# Mutations in a minibinder designed against adenylyl-sulfate kinase

The target was a bacterial adenylyl-sulfate kinase, an enzyme of sulfate activation. Its site was a mostly helical surface, with a hydrophobic center and charged residues around the edges.

Target sequence: MSFCLWLTGLPGSGKSTILRELAAMLASSGISAVSLSLDNIRKVITPEPRYTEEERAIVYRSLALMAKLLVMEGGKNVIIDATANRREYRDLARVLIPEFAEIYIRCPIETCEKREARRLGQPVEHDLYRHALDGTLKGGLPGISAPYEEPEHPEVVVRSDLLSPRESAKRIMAHIESRWPRQTQEKEKTC

Starting binder, 65 residues in three helices: MKSIEKEIERLLEEFFKTGNSDFLDAFLEFFRKFYKSGNFKDFNKVFKMFDSLFYKFYLKRKKKR

The predicted pose of the binder on its target:
């Protein structure tokens, strides 16, 4: 049984680090997964991006459709690594893919700002991050072009400000093992 | 639109035959060509056509099982 996970969260929430830990846990459990990142899809579909809503819709709908194909017929487990500020894009994947889980990497905005400042090598001094997220910053920040809409019914929430990346990945792994147990696939060989 | 439909059918036929990860590249290139053509208004039609054709192939595959 193949599944799709969508990891969502604010920039600076620790999503990439948690994904790295999760990938290692999946591998050591013998579970292979294809990672679909927004950047890789944008590089191919819209190599000269203008970041319009029409362009964003094309990219995210293509992403969701690709994940559907890979999970439902391709026999692949898929991890979507994209914030996708609009809830509608994440909800599309939920509708298209029956074996789907939305993973919310929840982190207070102040913590996300500090982490993002460290990553960029400079302090966040002008509330630019916060205004990008609420849609009041003219032009937005790279990777933040619209207000972030929190998941309404995520299957998993991890507080990345309270848990280590490994602890967060363990919580996600536990959900995977509970909902899509590998032992179910082995029952066909009970002779 | 009919030529687009035939191209989608060819992509899906190869995908259902092989399940090959090379499908990812072909899938992305299909949508890149569509985006490059500038026909954004038709994208929703193409998206729905792709999904509808996938469903037909998927049902056929399940019946063969």
């Amino acid at each position: 049984m193949s599944f799709c996970l969508w990891l969502t969260g604010l920039p600076g929430s620790g999503k990439s680090t948690i994904l790295r830990e999760l990938a290692a846990m999946l591998a050591s459990s013998g579970i292979s997964a294809v990672s679909l990142s927004l950047d890789n899809i944008r590089k191919v579909i819209t190599p000269e991006p203008r970041y319009t809503e029409e362009e964003r819709a094309i990219v995210y709908r293509s992403l969701a459709l690709m994940a559907k194909l890979l999970v439902m017929e391709g026999g692949k487990n898929v991890i979507i690594d994209a914030t996708a500020n609009r809830r509608e894009y994440r909800d599309l994947a939920r509708v298209l893919i029956p074996e789907f889980a939305e993973i919310y990497i929840r982190c207070p905005i102040e913590t996300c700002e500090k982490r993002e400042a460290r990553r960029l090598g400079q302090p966040v001094e002008h509330d630019l991050y916060r205004h990008a997220l609420d849609g009041t910053l003219k032009g937005g920040l790279p990777g933040i072009s619209a207000p972030y809409e929190e998941p309404e019914h995520p299957e998993v929430v991890v507080r990345s400000d309270l848990l280590s990346p490994r602890e967060s990945a363990k919580r996600i792994m536990a959900h995977i093992e509970s909902r899509w147990p590998r032992q179910t696939q082995e029952k066909e060989k009970t002779c | 639109m009919k030529s687009i439909e035939k191209e989608i059918e060819r992509l899906l036929e190869e995908f259902f035959k092989t399940g090959n990860s090379d499908f990812l590249d072909a899938f992305l290139e299909f949508f890149r060509k569509f985006y490059k053509s500038g026909n954004f208004k038709d994208f929703n039609k193409v998206f729905k056509m792709f999904d509808s054709l996938f469903y037909k192939f998927y049902l056929k595959r399940k019946k063969k099982r």

All structures and binding effects described here were computed from modelled interfaces, and none was measured.

In the starting model, binder L28, F27 and F31 covered a patch that included target I45, L65, M66 and L69. Binder Y35 hydrogen-bonded to target E55 at one end of the site, while binder D51 and R61 paired with target K68 and E73 at the other. Each mutant was made from and compared with the working design, the best up to that point.

## L24Q

L24Q was predicted to boost binding and was carried forward. This helix 2 position lay against target M66 and L70 both before and after, while binder R61 lost its packing against target E73. Glutamine may suit a partly exposed position by offering a nonpolar stem and a polar tip, but the contacts did not explain the gain.

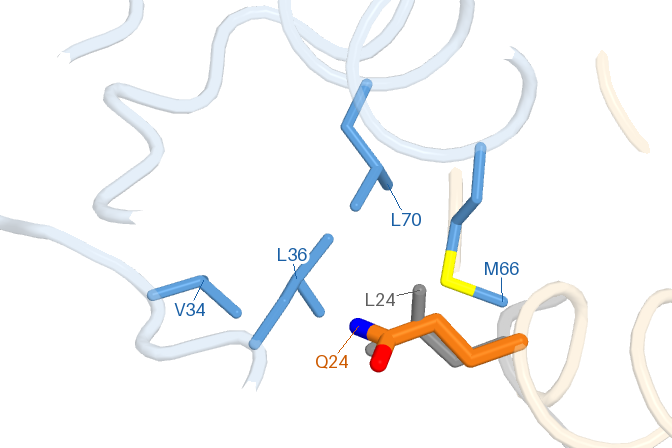
L24Q beside target M66 and L70, with the old side chain in gray, the new one in orange and target residues in blue. Each close-up shows one of several predicted models, with close polar atoms joined by dashes; the discussion ignores those that don't recur across predictions.

## E29S, F31W, F47V and F54L

Combining E29S, F31W, F47V and F54L was computed to be strongly unfavorable. The mutant could not be placed reliably on the target. Binder E29 had only grazed target V44, but the phenylalanines had covered a stretch including target I45, L65, L69 and M72. Resizing them together probably spoiled that fit.

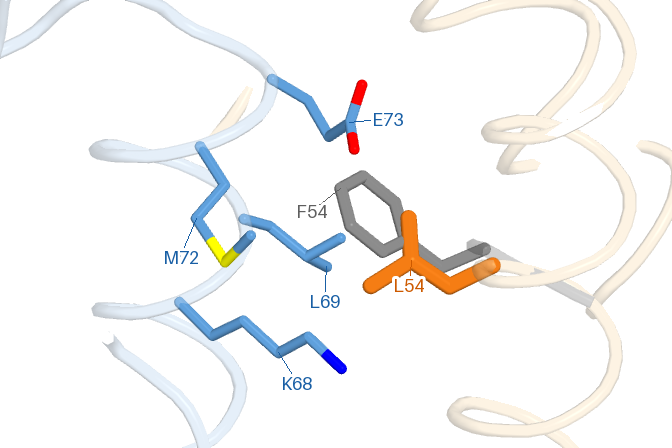
F54L with target K68, L69, M72 and E73.

## F15Y, R32Q, F47Y and R65K

With F15Y, R32Q, F47Y and R65K, predicted affinity was much lower, and no dependable binding mode emerged. Binder F15 had touched target L69, and binder F47 target L65 and L92, so the added hydroxyls may have been costly to bury. Binder R32 had also hydrogen-bonded to the backbone of target V44, whereas binder R65 had no lasting partner.

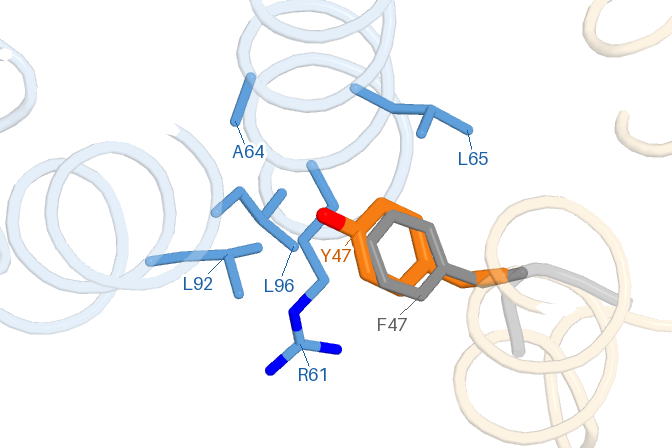
F47Y among target R61, L65, L92 and L96.

## Q24V and Y35W

The Q24V and Y35W mutant underperformed in silico. Valine still met target M66 and L70. Tryptophan, also on helix 2, extended to target E54 but gave up the tyrosine's hydrogen bond to target E55. This pair alone could not show which mutation was responsible.

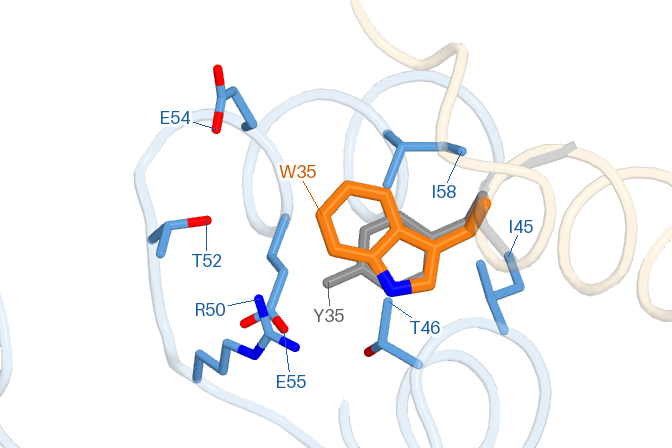
Y35W near target T46, E54, E55 and I58.

## F15L and Y35A

Predicted binding was reduced by F15L with Y35A. Leucine preserved the helix 1 contacts with target L69, E73 and G74. Alanine touched only target I45, losing the tyrosine's hold on target T46, E55 and I58, which made it the likelier cause.

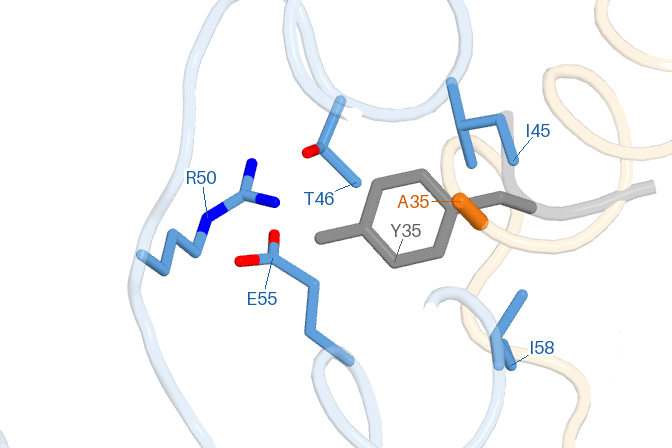
Y35A with target I45, T46, E55 and I58.

## F27M and D51F

F27M with D51F was predicted to diminish binding sharply, and the binder's placement became uncertain. Binder F27 had sat centrally against target S62, L65, M66 and L69, and binder D51 had formed a salt bridge with target K68. Losing the rigid ring, the charge or both could account for the result.

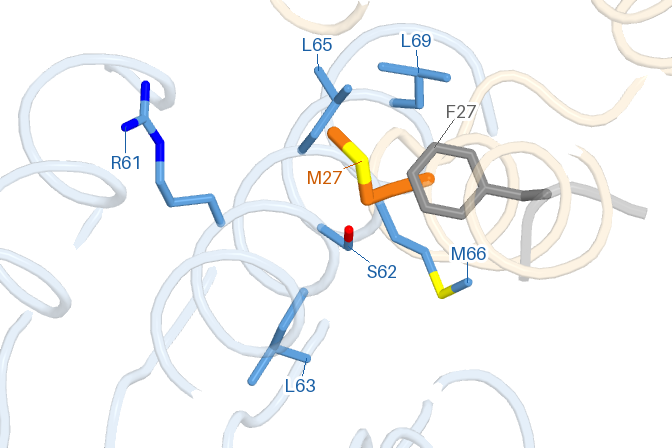
F27M, overlaid on the earlier design's pose, with target S62, L65, M66 and L69.

## E13D, F27A, Y35W and F47L

The set E13D, F27A, Y35W and F47L underperformed by a wide margin in silico, yielding no trustworthy complex. Binder E13 had made no stable contact, but binder F27 and F47 had both covered target L65. Shrinking them plausibly left the hydrophobic center underfilled.

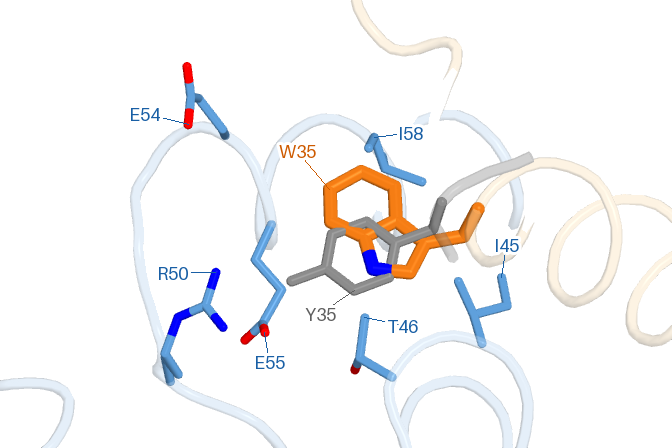
Y35W, superimposed on the earlier design's pose, near target T46, E55 and I58.

## K17E, F40L, N44S and K48D

With K17E, F40L, N44S and K48D, predicted affinity was higher, and this mutant became the working design. On helix 3, leucine kept target I58 but released target E54, and serine retained the asparagine's hydrogen bond to target R61. Binder positions 17 and 48 had no consistent target contact in either form. Replacing their lysines with acids may have helped by lowering the binder's positive charge, although no mutation was tested separately.

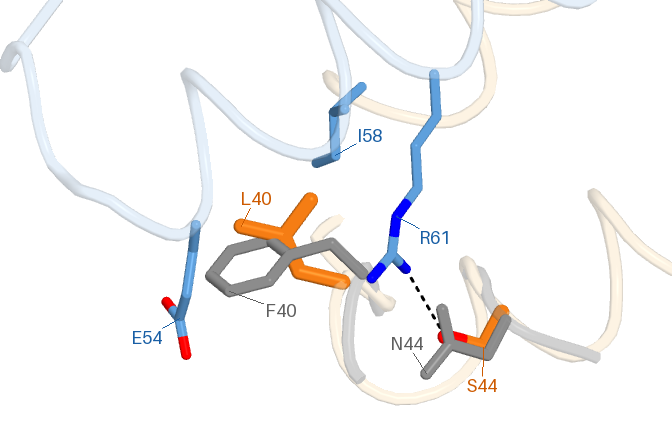
F40L and N44S beside target E54, I58 and R61.

## F47L and R61K

Predicted binding was greatly reduced by F47L with R61K. Leucine still touched target R61 and L65, and lysine maintained the salt bridge to target E73, so the contacts offered little explanation. A smaller side chain at binder position 47 may have covered the same surface less fully.

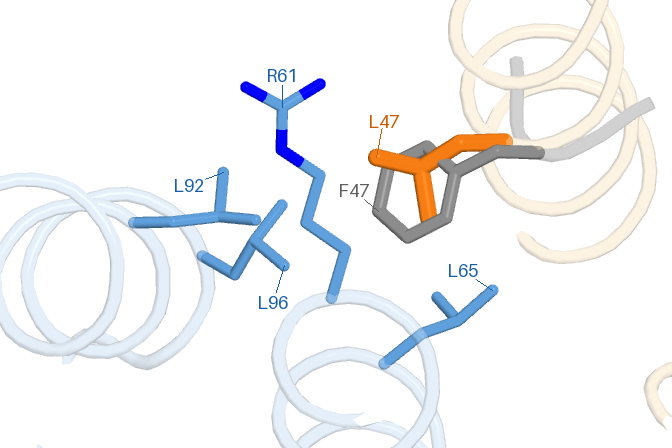
F47L with target R61, L65, L92 and L96.

## F43W

F43W alone was computed to be unfavorable. Like phenylalanine, tryptophan rested on target I58 and R61, but neighboring binder S44 lost its hydrogen bond to that arginine. The larger ring may have crowded this part of helix 3.

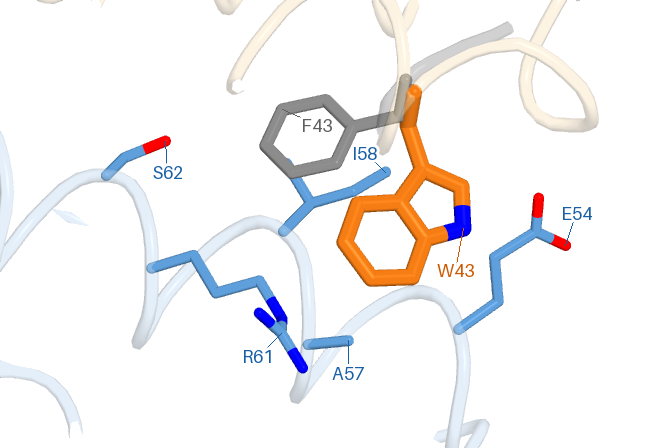
F43W among target A57, I58, R61 and S62.

## L40M and Y55D

The L40M and Y55D mutant outperformed the working design in silico and replaced it. Methionine reached target E54 as well as I58. Aspartate formed a salt bridge with target K68, where the tyrosine had had no regular partner. Elsewhere, binder F31 gained target I58 and binder F47 regained target L92, although the binder's S44 hydrogen bond disappeared. Better packing, charge pairing or both may have contributed.

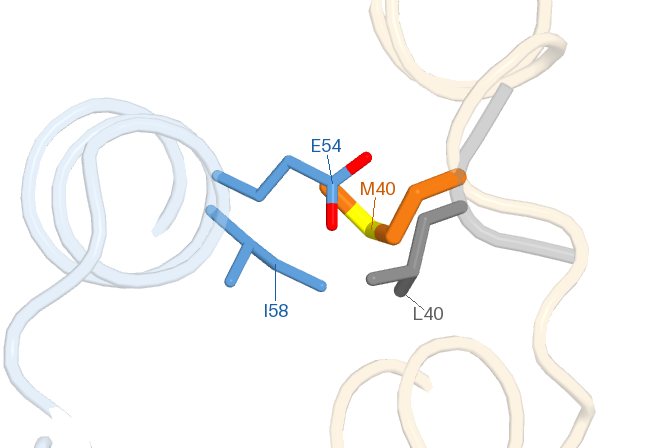
L40M beside target E54 and I58.

## Y35W

Y35W alone left predicted binding essentially unchanged and was not retained. Tryptophan added contacts with target I45 and E54, perhaps offsetting the lost hydrogen bond to target E55. This pointed toward Q24V as the liability in the earlier pair, though the backgrounds differed.

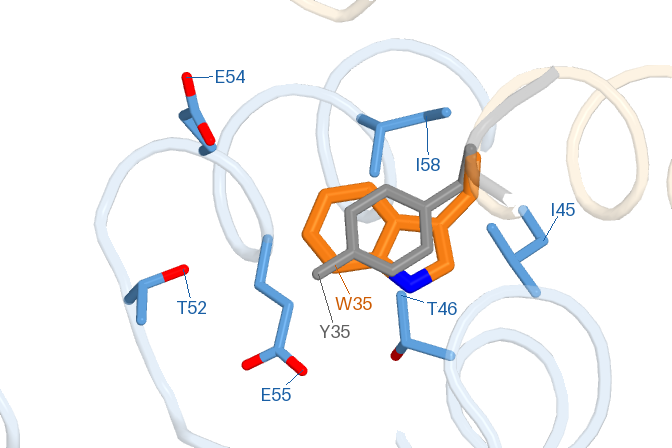
Y35W with target I45, T46, E54, E55 and I58.

## N20W, F23T, Q24V and F43Y

Together, N20W, F23T, Q24V and F43Y gave much lower predicted affinity. Binder loop position 20 lost its faint contact with target L70 and K76, threonine no longer reached target L69, and valine kept target M66 but not L70. Tyrosine gained hydrogen bonds to target I58 and S62. These may have failed to compensate for the uncovered leucines, or may have carried their own desolvation cost.

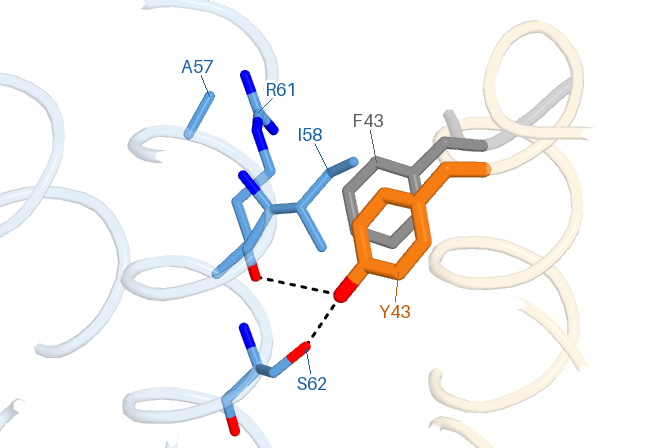
F43Y among target A57, I58, R61 and S62.

## Y35S, F47Y, D51W and R65Y

The combination of Y35S, F47Y, D51W and R65Y was computed to be highly unfavorable, and its position on the target was unresolved. It removed the ring that had lain on target I58 and an acid paired with target K68, and added a hydroxyl to the ring that had covered target L65. Any of these could have mattered, while binder R65 had not steadily engaged the target.

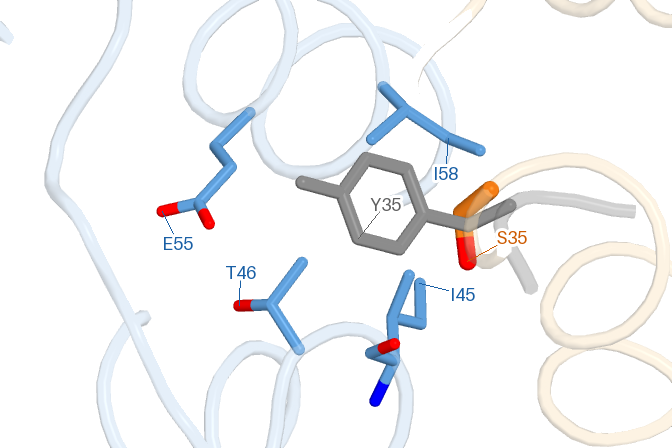
Y35S, placed on the earlier design's pose, with target I45, T46, E55 and I58.

## F43W with M40 and D55 present

Repeated in the newer working design, F43W was again predicted to diminish binding. Phenylalanine had contacted target A57, I58 and R61, whereas tryptophan kept only I58. The binder's S44 hydrogen bond was already absent, so poor accommodation of the larger ring seemed the better explanation for both results.

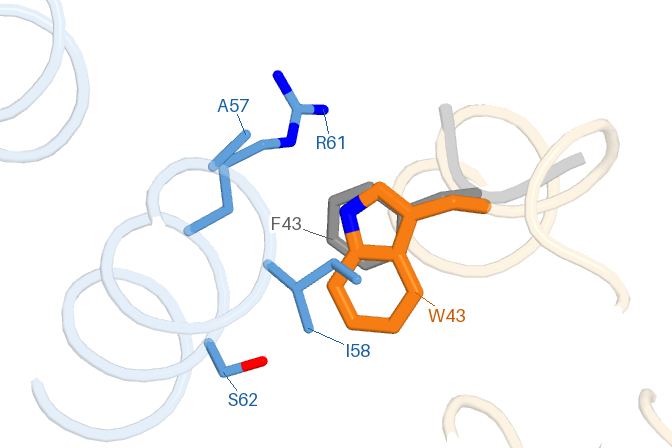
F43W beside target A57, I58, R61 and S62.

## Y35W and K62R

Predicted affinity stayed about level with Y35W and K62R, and the working design was kept. Tryptophan again traded a hydrogen bond for broader packing. Arginine added a salt bridge to target E73 and a hydrogen bond to the backbone of target M72, with no evident benefit, possibly because water competes for such peripheral contacts.

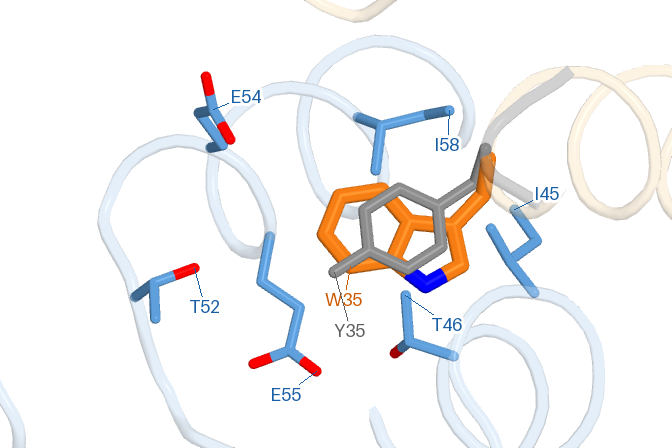
Y35W near target I45, T46, E54, E55 and I58.

## The final design and what the target favors

The best design was the one produced by L40M and Y55D. Relative to the start it carried K17E, L24Q, F40M, N44S, K48D and Y55D, with much improved predicted binding and a confidently modelled interface.

Final sequence: MKSIEKEIERLLEEFFETGNSDFQDAFLEFFRKFYKSGNMKDFSKVFDMFDSLFDKFYLKRKKKR

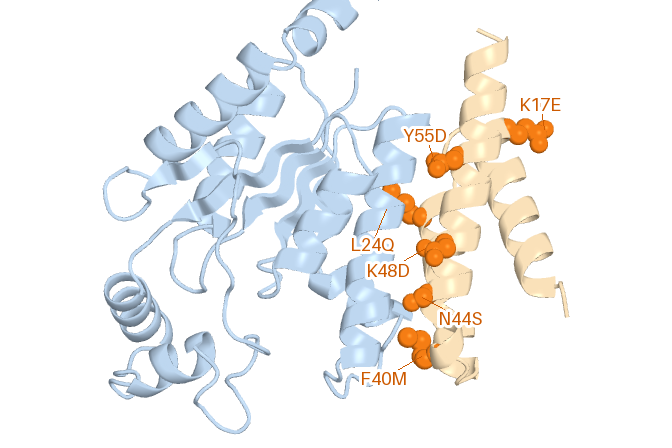
The final complex, with the target in pale blue, the binder in pale orange and side chains that differ from the start as orange spheres.

The predictions favored keeping a hydrophobic center of binder F27, L28, F31, F47 and F54 over target I45, L65, M66 and L69. Every mutant that altered binder F47 fared far worse, although each carried other mutations. At binder position 43, phenylalanine was preferred to tryptophan. Position 35 accepted tyrosine or tryptophan, while mutants with small residues there lost ground.

Around the edge, the predictions favored binder Q24 and, as a pair, M40 and D55, with binder D51 and D55 facing target K68 and binder R61 facing target E73. They argued against combinations that resized or hydroxylated the central rings, removed binder D51, or uncovered target L69 and L70.